Mutations in a minibinder against a DUF6193 family protein

Our target was a DUF6193 family natural product biosynthesis protein from Streptomycetaceae.

Target sequence: MSDDRRPSPVVEAAWQDLLAGDDVDPALVRAAYAQPRLRQLFPWTGMWELHFSRCTEHPPTWDVPYITPRKGGGFLVAGPSRSQTVGEAGTAEAAVALVARLLPPGCGRAFLGDRHELAAHEQKGPVRVGQESAVKRTDQA

Starting binder: SRSLAELIRWLLEALAFTAAALAKIRDKAEDKGEIPTQRDEEELLGAIDQAYFVINRIRRKLKEMRRASGGEGGRAAAQ

Predicted structure:
Amino acid sequence: MSDDRRPSPVVEAAWQDLLAGDDVDPALVRAAYAQPRLRQLFPWTGMWELHFSRCTEHPPTWDVPYITPRKGGGFLVAGPSRSQTVGEAGTAEAAVALVARLLPPGCGRAFLGDRHELAAHEQKGPVRVGQESAVKRTDQA
Amino acid sequence: SRSLAELIRWLLEALAFTAAALAKIRDKAEDKGEIPTQRDEEELLGAIDQAYFVINRIRRKLKEMRRASGGEGGRAAAQ
């Protein structure tokens, strides 16, 4: 595998930890890890749910839907806000597909840093006009 | 990578936020006239989510440390 943008070691370690443990439904973790876009994100869990962050450090992002198993089988996909429901799926693969379809178009591998650093990195395109530094002449820089 | 001590500090901070959110909800419940709002719930759940995020990192760090030391002398002896 080439590596041009494979997940960083810290992201891969987080996935391997979930795959080896039993904190989350195993079929769900395997399906999420098999999905190319989700495996690039930083996974974490609490209360049996599987969550994904677009960055690797604390504090994380909270802009990707999450998946929880349902009583009686199947999965619920919800979020990103806890008051939102995306839908239900009968298999882990279908739940993962719903999350993947809802990733923003620029969502790629997890950024090495925290949410604030990621936001600063992303803001550069829309805000910076190439001049910021002009240093204005001086001053500015 | 982060040290265990740094991860524990982050967890302590997340737990402090969780405790503050819980105290707010408890105070409303003990005054008996208030039902916690949706924002109160989101604040609590957000604090709990941050704590879980850091716990995941701590657990992995502890496994790494145990593996490095429990590989027993073999590997570690040379380093």

Every structure and outcome here was predicted by computation rather than measured.

The first trial paired F53M with K63R, and this form of the binder was predicted to grip the target far less tightly. The binder's Phe53 had nestled among target Phe42, Trp44, Glu57, His58 and Pro60, while its Lys63 formed a salt bridge with target Asp17. The variant could not be placed reliably. Perhaps flexible methionine was a poor substitute for a flat ring.

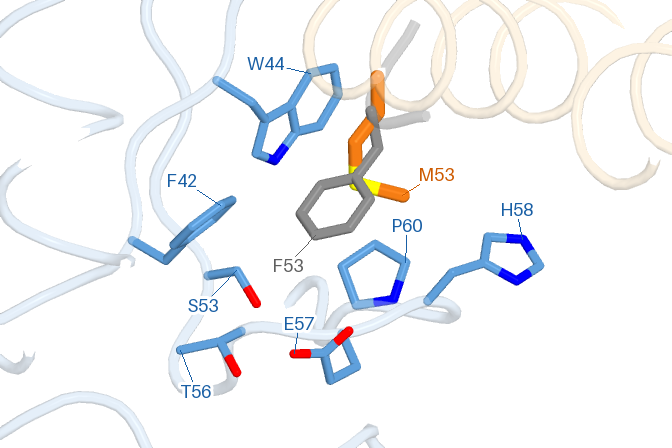
F53M overlaid on the earlier pose near target Phe42, Trp44 and His58, with the old side chain gray, the new one orange and target residues blue. The close-ups each come from a single predicted structure, whose polar contacts are dashed; the text follows the consensus of the predictions, so the two can differ.

For the E42L and R60T variant, predicted affinity held about steady. The binder's Leu42 rested against target Arg82 and Ser83, a loop its glutamate had only grazed. Binder Thr60 traded arginine's packing against target Ala13 and Asp17 for a hydrogen bond to Asp17. We kept the starting design.

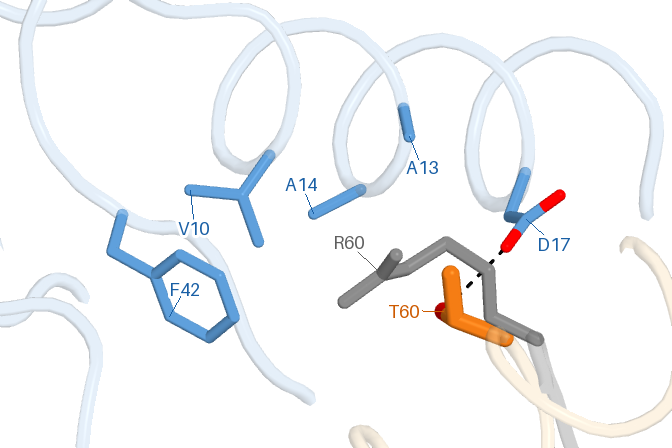
R60T beside target Ala13 and Asp17.

When we introduced R60L alone, we saw much tighter predicted binding. On the binder's second helix, Leu60 still touched target Ala13 and Asp17 and added Ala14 and Phe42, a largely nonpolar patch that probably suited leucine better than arginine. Binder Arg59 also gained a salt bridge to target Asp17. This became the best design so far.

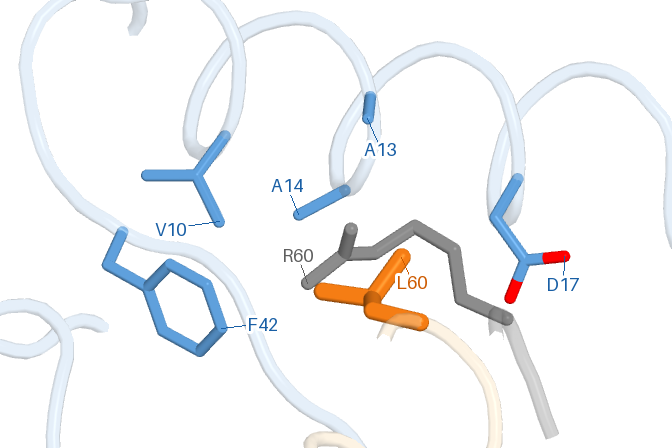
R60L among target Ala13, Ala14, Asp17 and Phe42.

The Y52L and V54H form of that design was modelled as gripping far less tightly. Binder Tyr52 had covered target Trp44, Gly46 and Met47, and leucine lost Met47. Binder His54 touched target His58, as valine had, and added a hydrogen bond. Either the missing aromatic ring or the new polar side chain could have been responsible.

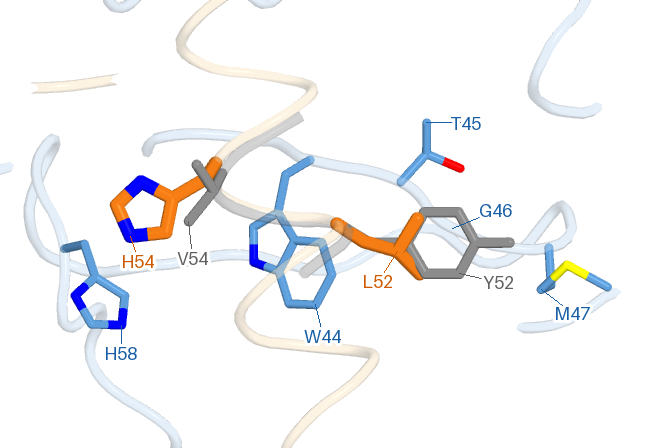
Y52L and V54H with target Trp44, Gly46, Met47 and His58.

For the R2E and F53V variant, computed affinity declined sharply, and no dependable pose emerged. Arg2, in the binder's opening loop, had touched target Glu57 and paired with target Asp114, so glutamate may have been repelled. Valine was also probably too small to fill the space left by binder Phe53.

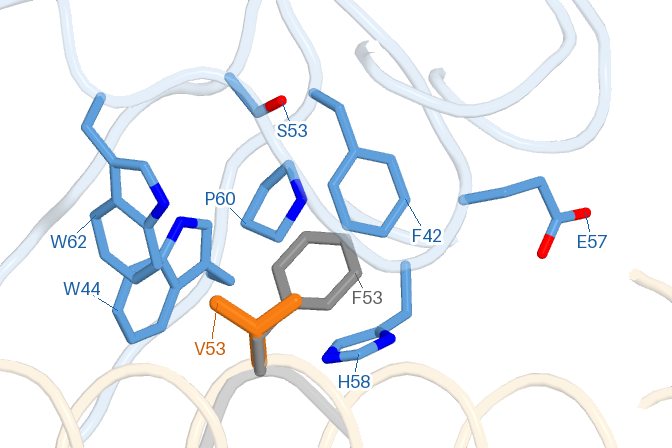
F53V overlaid on the earlier pose near target Phe42, Trp44 and Pro60.

With R2T and F53H, we saw much looser predicted binding, and the binder's placement was uncertain. Threonine removed a positive charge facing the target's acidic residues. Histidine kept a ring at binder position 53, but a smaller, more polar one, perhaps ill suited to target Phe42 and Trp44.

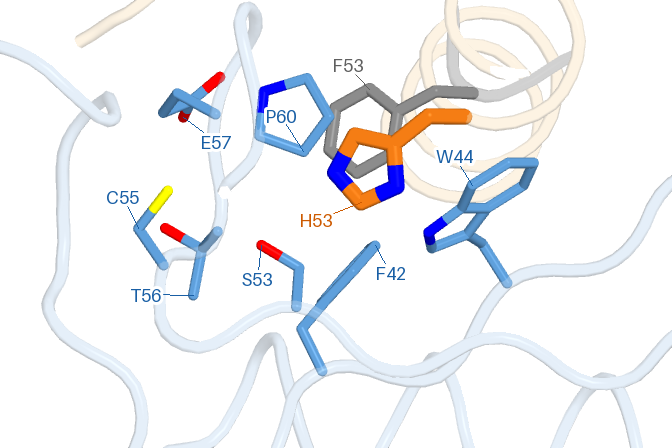
F53H overlaid on the earlier pose near target Phe42, Trp44 and Glu57.

The R2E and E42I form was predicted to grip far less tightly. It had no reliable pose even with binder Phe53 intact, so R2E might have contributed to the earlier loss too. However, isoleucine also removed the group with which binder Glu42 had hydrogen-bonded to target Ser83.

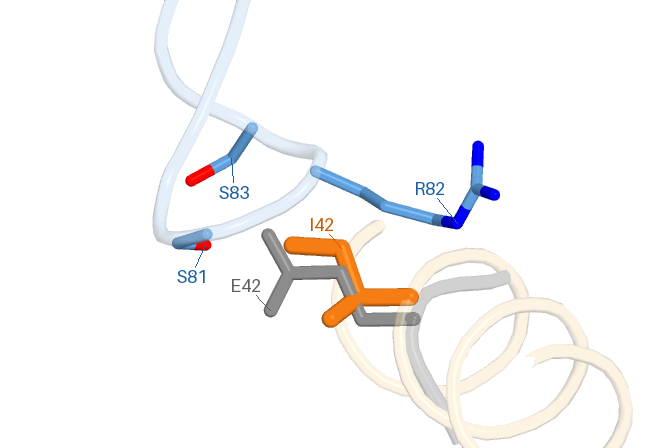
E42I overlaid on the earlier pose near target Ser81, Arg82 and Ser83.

For the Y52L and F53I variant, expected affinity fell steeply. Both of the binder's original rings had leaned on target Trp44, and smaller aliphatic side chains plausibly could not replace them, though there was no trustworthy pose to check.

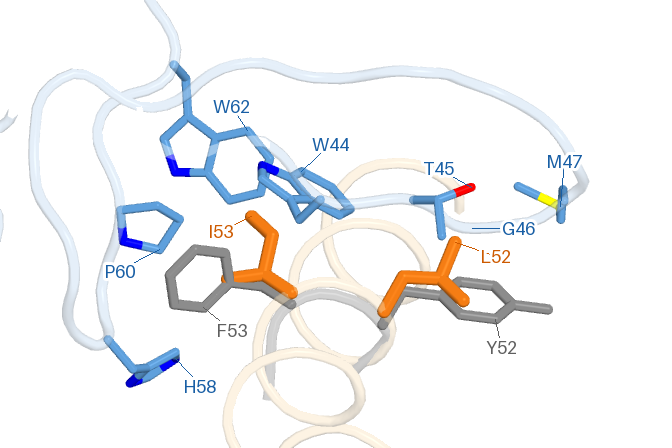
Y52L and F53I overlaid on the earlier pose near target Trp44, Met47 and His58.

When we introduced R2S and F53I, we saw much looser predicted binding, again without a convincing pose. The binder had given up both the charge that paired with target Asp114 and the ring beside target Phe42, and this trial could not separate their effects.

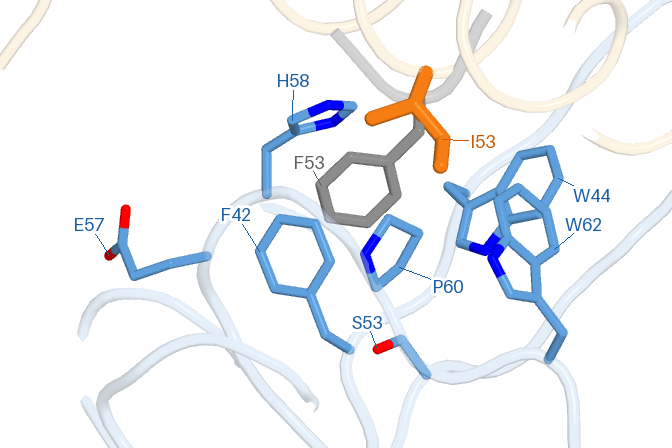
F53I with target Phe42, Trp44, His58 and Pro60.

The W10F and L45W form was predicted to grip more tightly. Phe10, on the binder's first helix, kept tryptophan's contact with target His58. On its second helix, Trp45 reached target Met47 as well as Arg82, which leucine had already touched. Binder Arg2 also gained a hydrogen bond to the backbone of target His58. The broad ring at position 45 may have helped, but neither mutation was tested alone. We carried both forward.

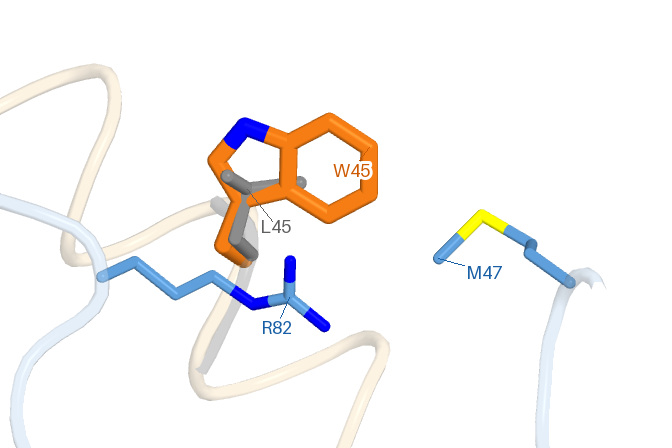
L45W beside target Met47 and Arg82.

For the R59K and K63L variant, modelled affinity held about steady. Binder Lys59 preserved arginine's salt bridges to target Asp17 and Asp23, while binder Leu63 lost lysine's bridge and only brushed Asp17. That bridge seemed dispensable, at least with a positive neighbour present. Neither mutation was kept.

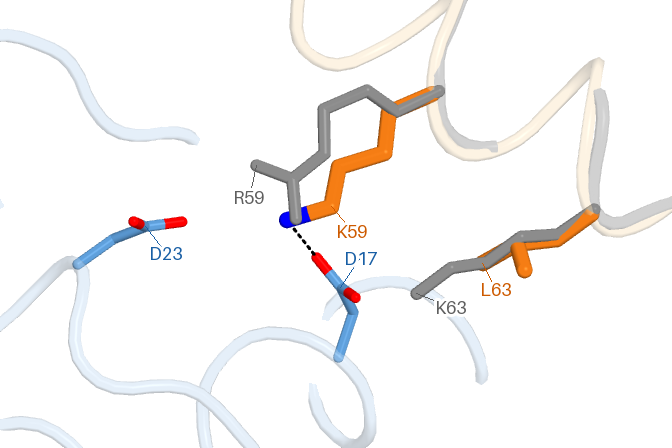
R59K and K63L near target Asp17 and Asp23, with the old binder overlaid on the new pose.

With F10L, we saw essentially steady predicted binding. Leucine lay against target His58 as phenylalanine had, suggesting that this contact did not require a ring. The binder kept Phe10.

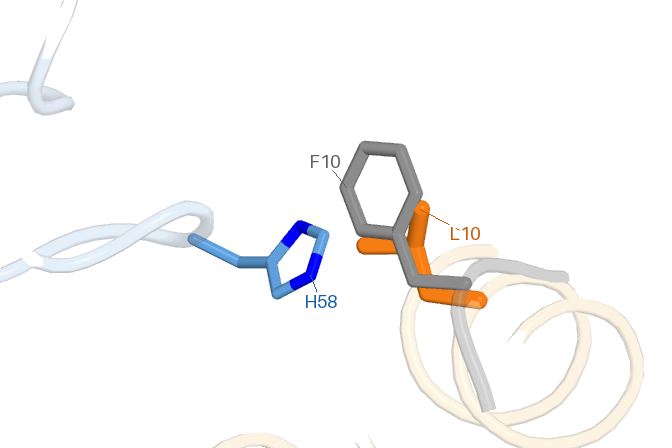
F10L beside target His58.

The Q50I form was expected to grip about as tightly. Binder Gln50 had touched target His58 and Trp62, whereas isoleucine touched only Trp62. The lost contact apparently mattered little, and glutamine stayed.

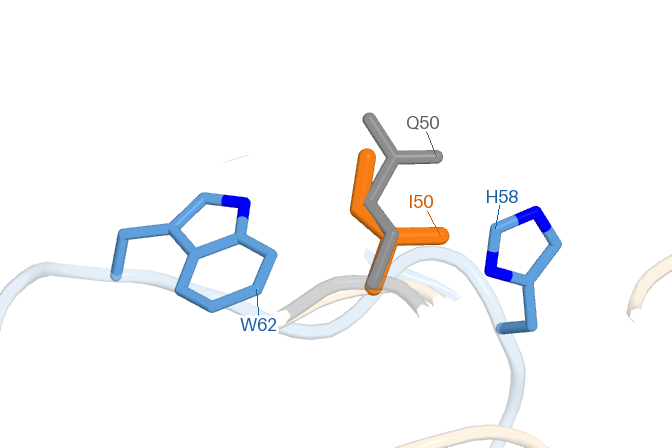
Q50I with target His58 and Trp62.

For the K63R variant, predicted affinity hardly moved. Arginine kept the salt bridge to target Asp17, although binder Arg59 and Leu60 lost their contacts with that residue. We retained lysine. Despite the different background, this result pointed to F53M as the likelier cause of the first trial's decline.

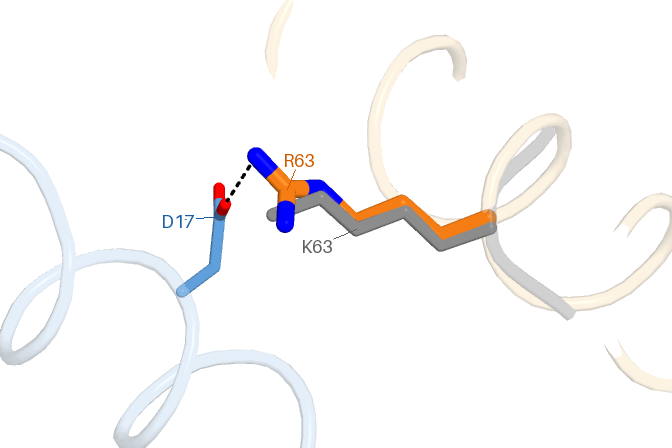
K63R beside target Asp17.

When we introduced D49F and Y52I, we saw looser predicted binding. Binder Phe49 touched more of the target and removed aspartate's like-charge encounter with target Glu49, but sacrificed the salt bridge to target Arg82. Binder Ile52 held on to target Trp44 while losing Gly46 and Met47. The added packing apparently could not offset those losses.

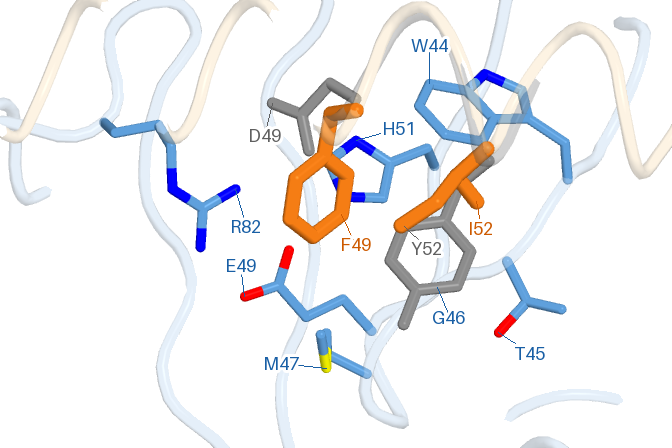
D49F and Y52I with target Trp44, Met47, Glu49 and Arg82.

The N56Q form was computed to grip less tightly. Like asparagine, binder Gln56 met target Trp44 and hydrogen-bonded to the backbone of target Thr45, and it added a backbone bond to target Pro43. The contacts did not explain the decline.

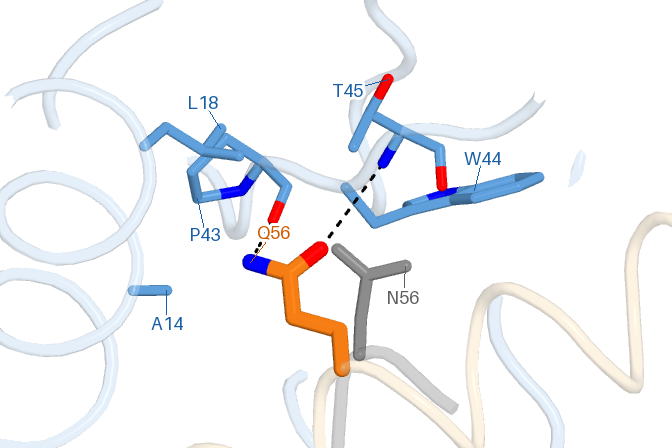
N56Q with target Pro43, Trp44 and Thr45.

For the F17R and R57L variant, predicted affinity improved. Binder Arg17 reached target Gln140, whereas phenylalanine had made no lasting contact. Binder Leu57 lay against target Phe42 and Glu57, giving up arginine's salt bridge to Glu57 and its hydrogen bond to the backbone of target Thr56. Some contacts elsewhere also slipped away. As at position 60, leucine may have suited the surface around target Phe42, although the mutations came together. Both joined the best design so far.

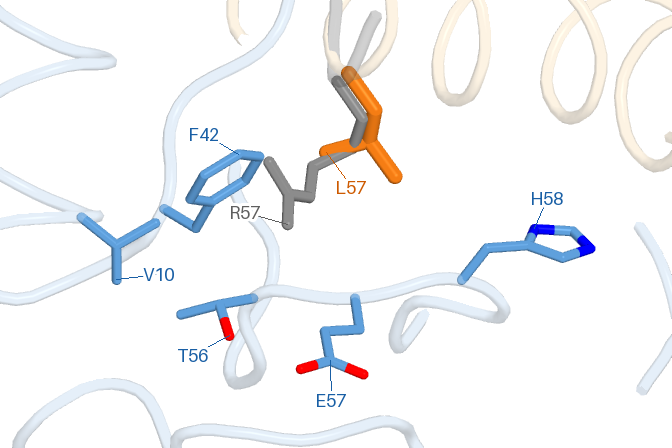
R57L with target Phe42, Thr56 and Glu57.

With W45Y and Y52F, we saw roughly steady modelled binding. Binder Tyr45 retained target Arg82 but lost Met47, while binder Phe52 preserved tyrosine's contacts with target Trp44, Gly46 and Met47. At position 52, the ring seemed to matter more than the hydroxyl. We kept neither mutation.

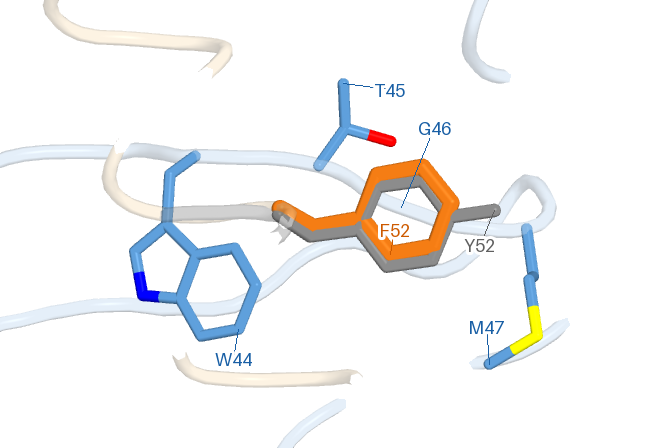
Y52F with target Trp44, Gly46 and Met47.

The R17Q and Y52F form was predicted to grip about as tightly, and was not adopted. Binder Phe52 again matched tyrosine's contacts, while binder Gln17 let go of target Gln140. This hinted that the earlier gain had depended little on reaching that residue.

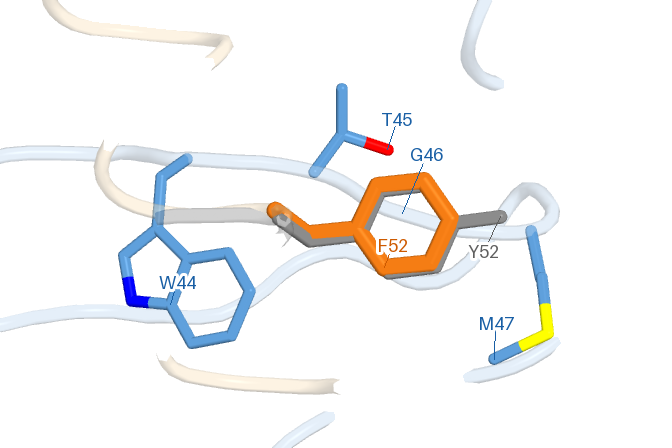
Y52F beside target Trp44, Thr45, Gly46 and Met47.

The best design overall therefore carried W10F, F17R, L45W, R57L and R60L. It was predicted to bind far more tightly than the start, with a confidently modelled interface.

Final binder: SRSLAELIRFLLEALARTAAALAKIRDKAEDKGEIPTQRDEEELWGAIDQAYFVINLIRLKLKEMRRASGGEGGRAAAQ

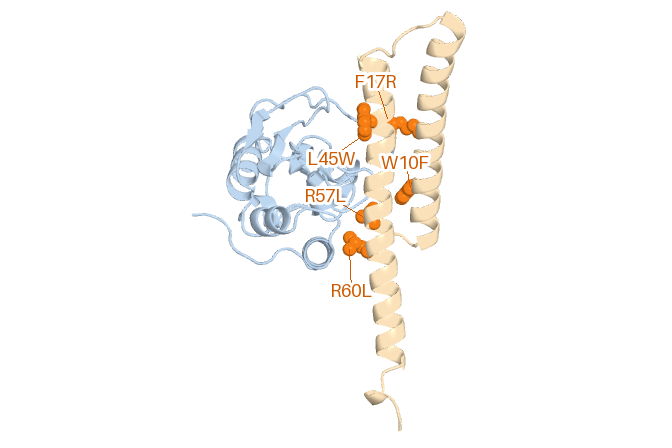
The whole final complex, with the target pale blue, the binder pale orange and side chains that differ from the start as orange spheres.

So what did this target want from a binder? The predictions favored an aromatic core on the binder's second helix, with Phe53 and either tyrosine or phenylalanine at 52 against target Trp44. They favored leucine near target Phe42, clearly at binder position 60 and probably at 57, and perhaps a large ring at 45 against target Arg82. Among the binder's polar residues, they supported keeping Asn56 against the target backbone and, less certainly, Asp49 opposite target Arg82 and positive charges at 2 and 59 facing acidic partners. Binder positions 10, 17, 50 and 63 looked more forgiving. The changes to avoid were lengthening Asn56 to glutamine and, judging from paired mutations, replacing Arg2 or Phe53 or putting an aliphatic side chain at 52.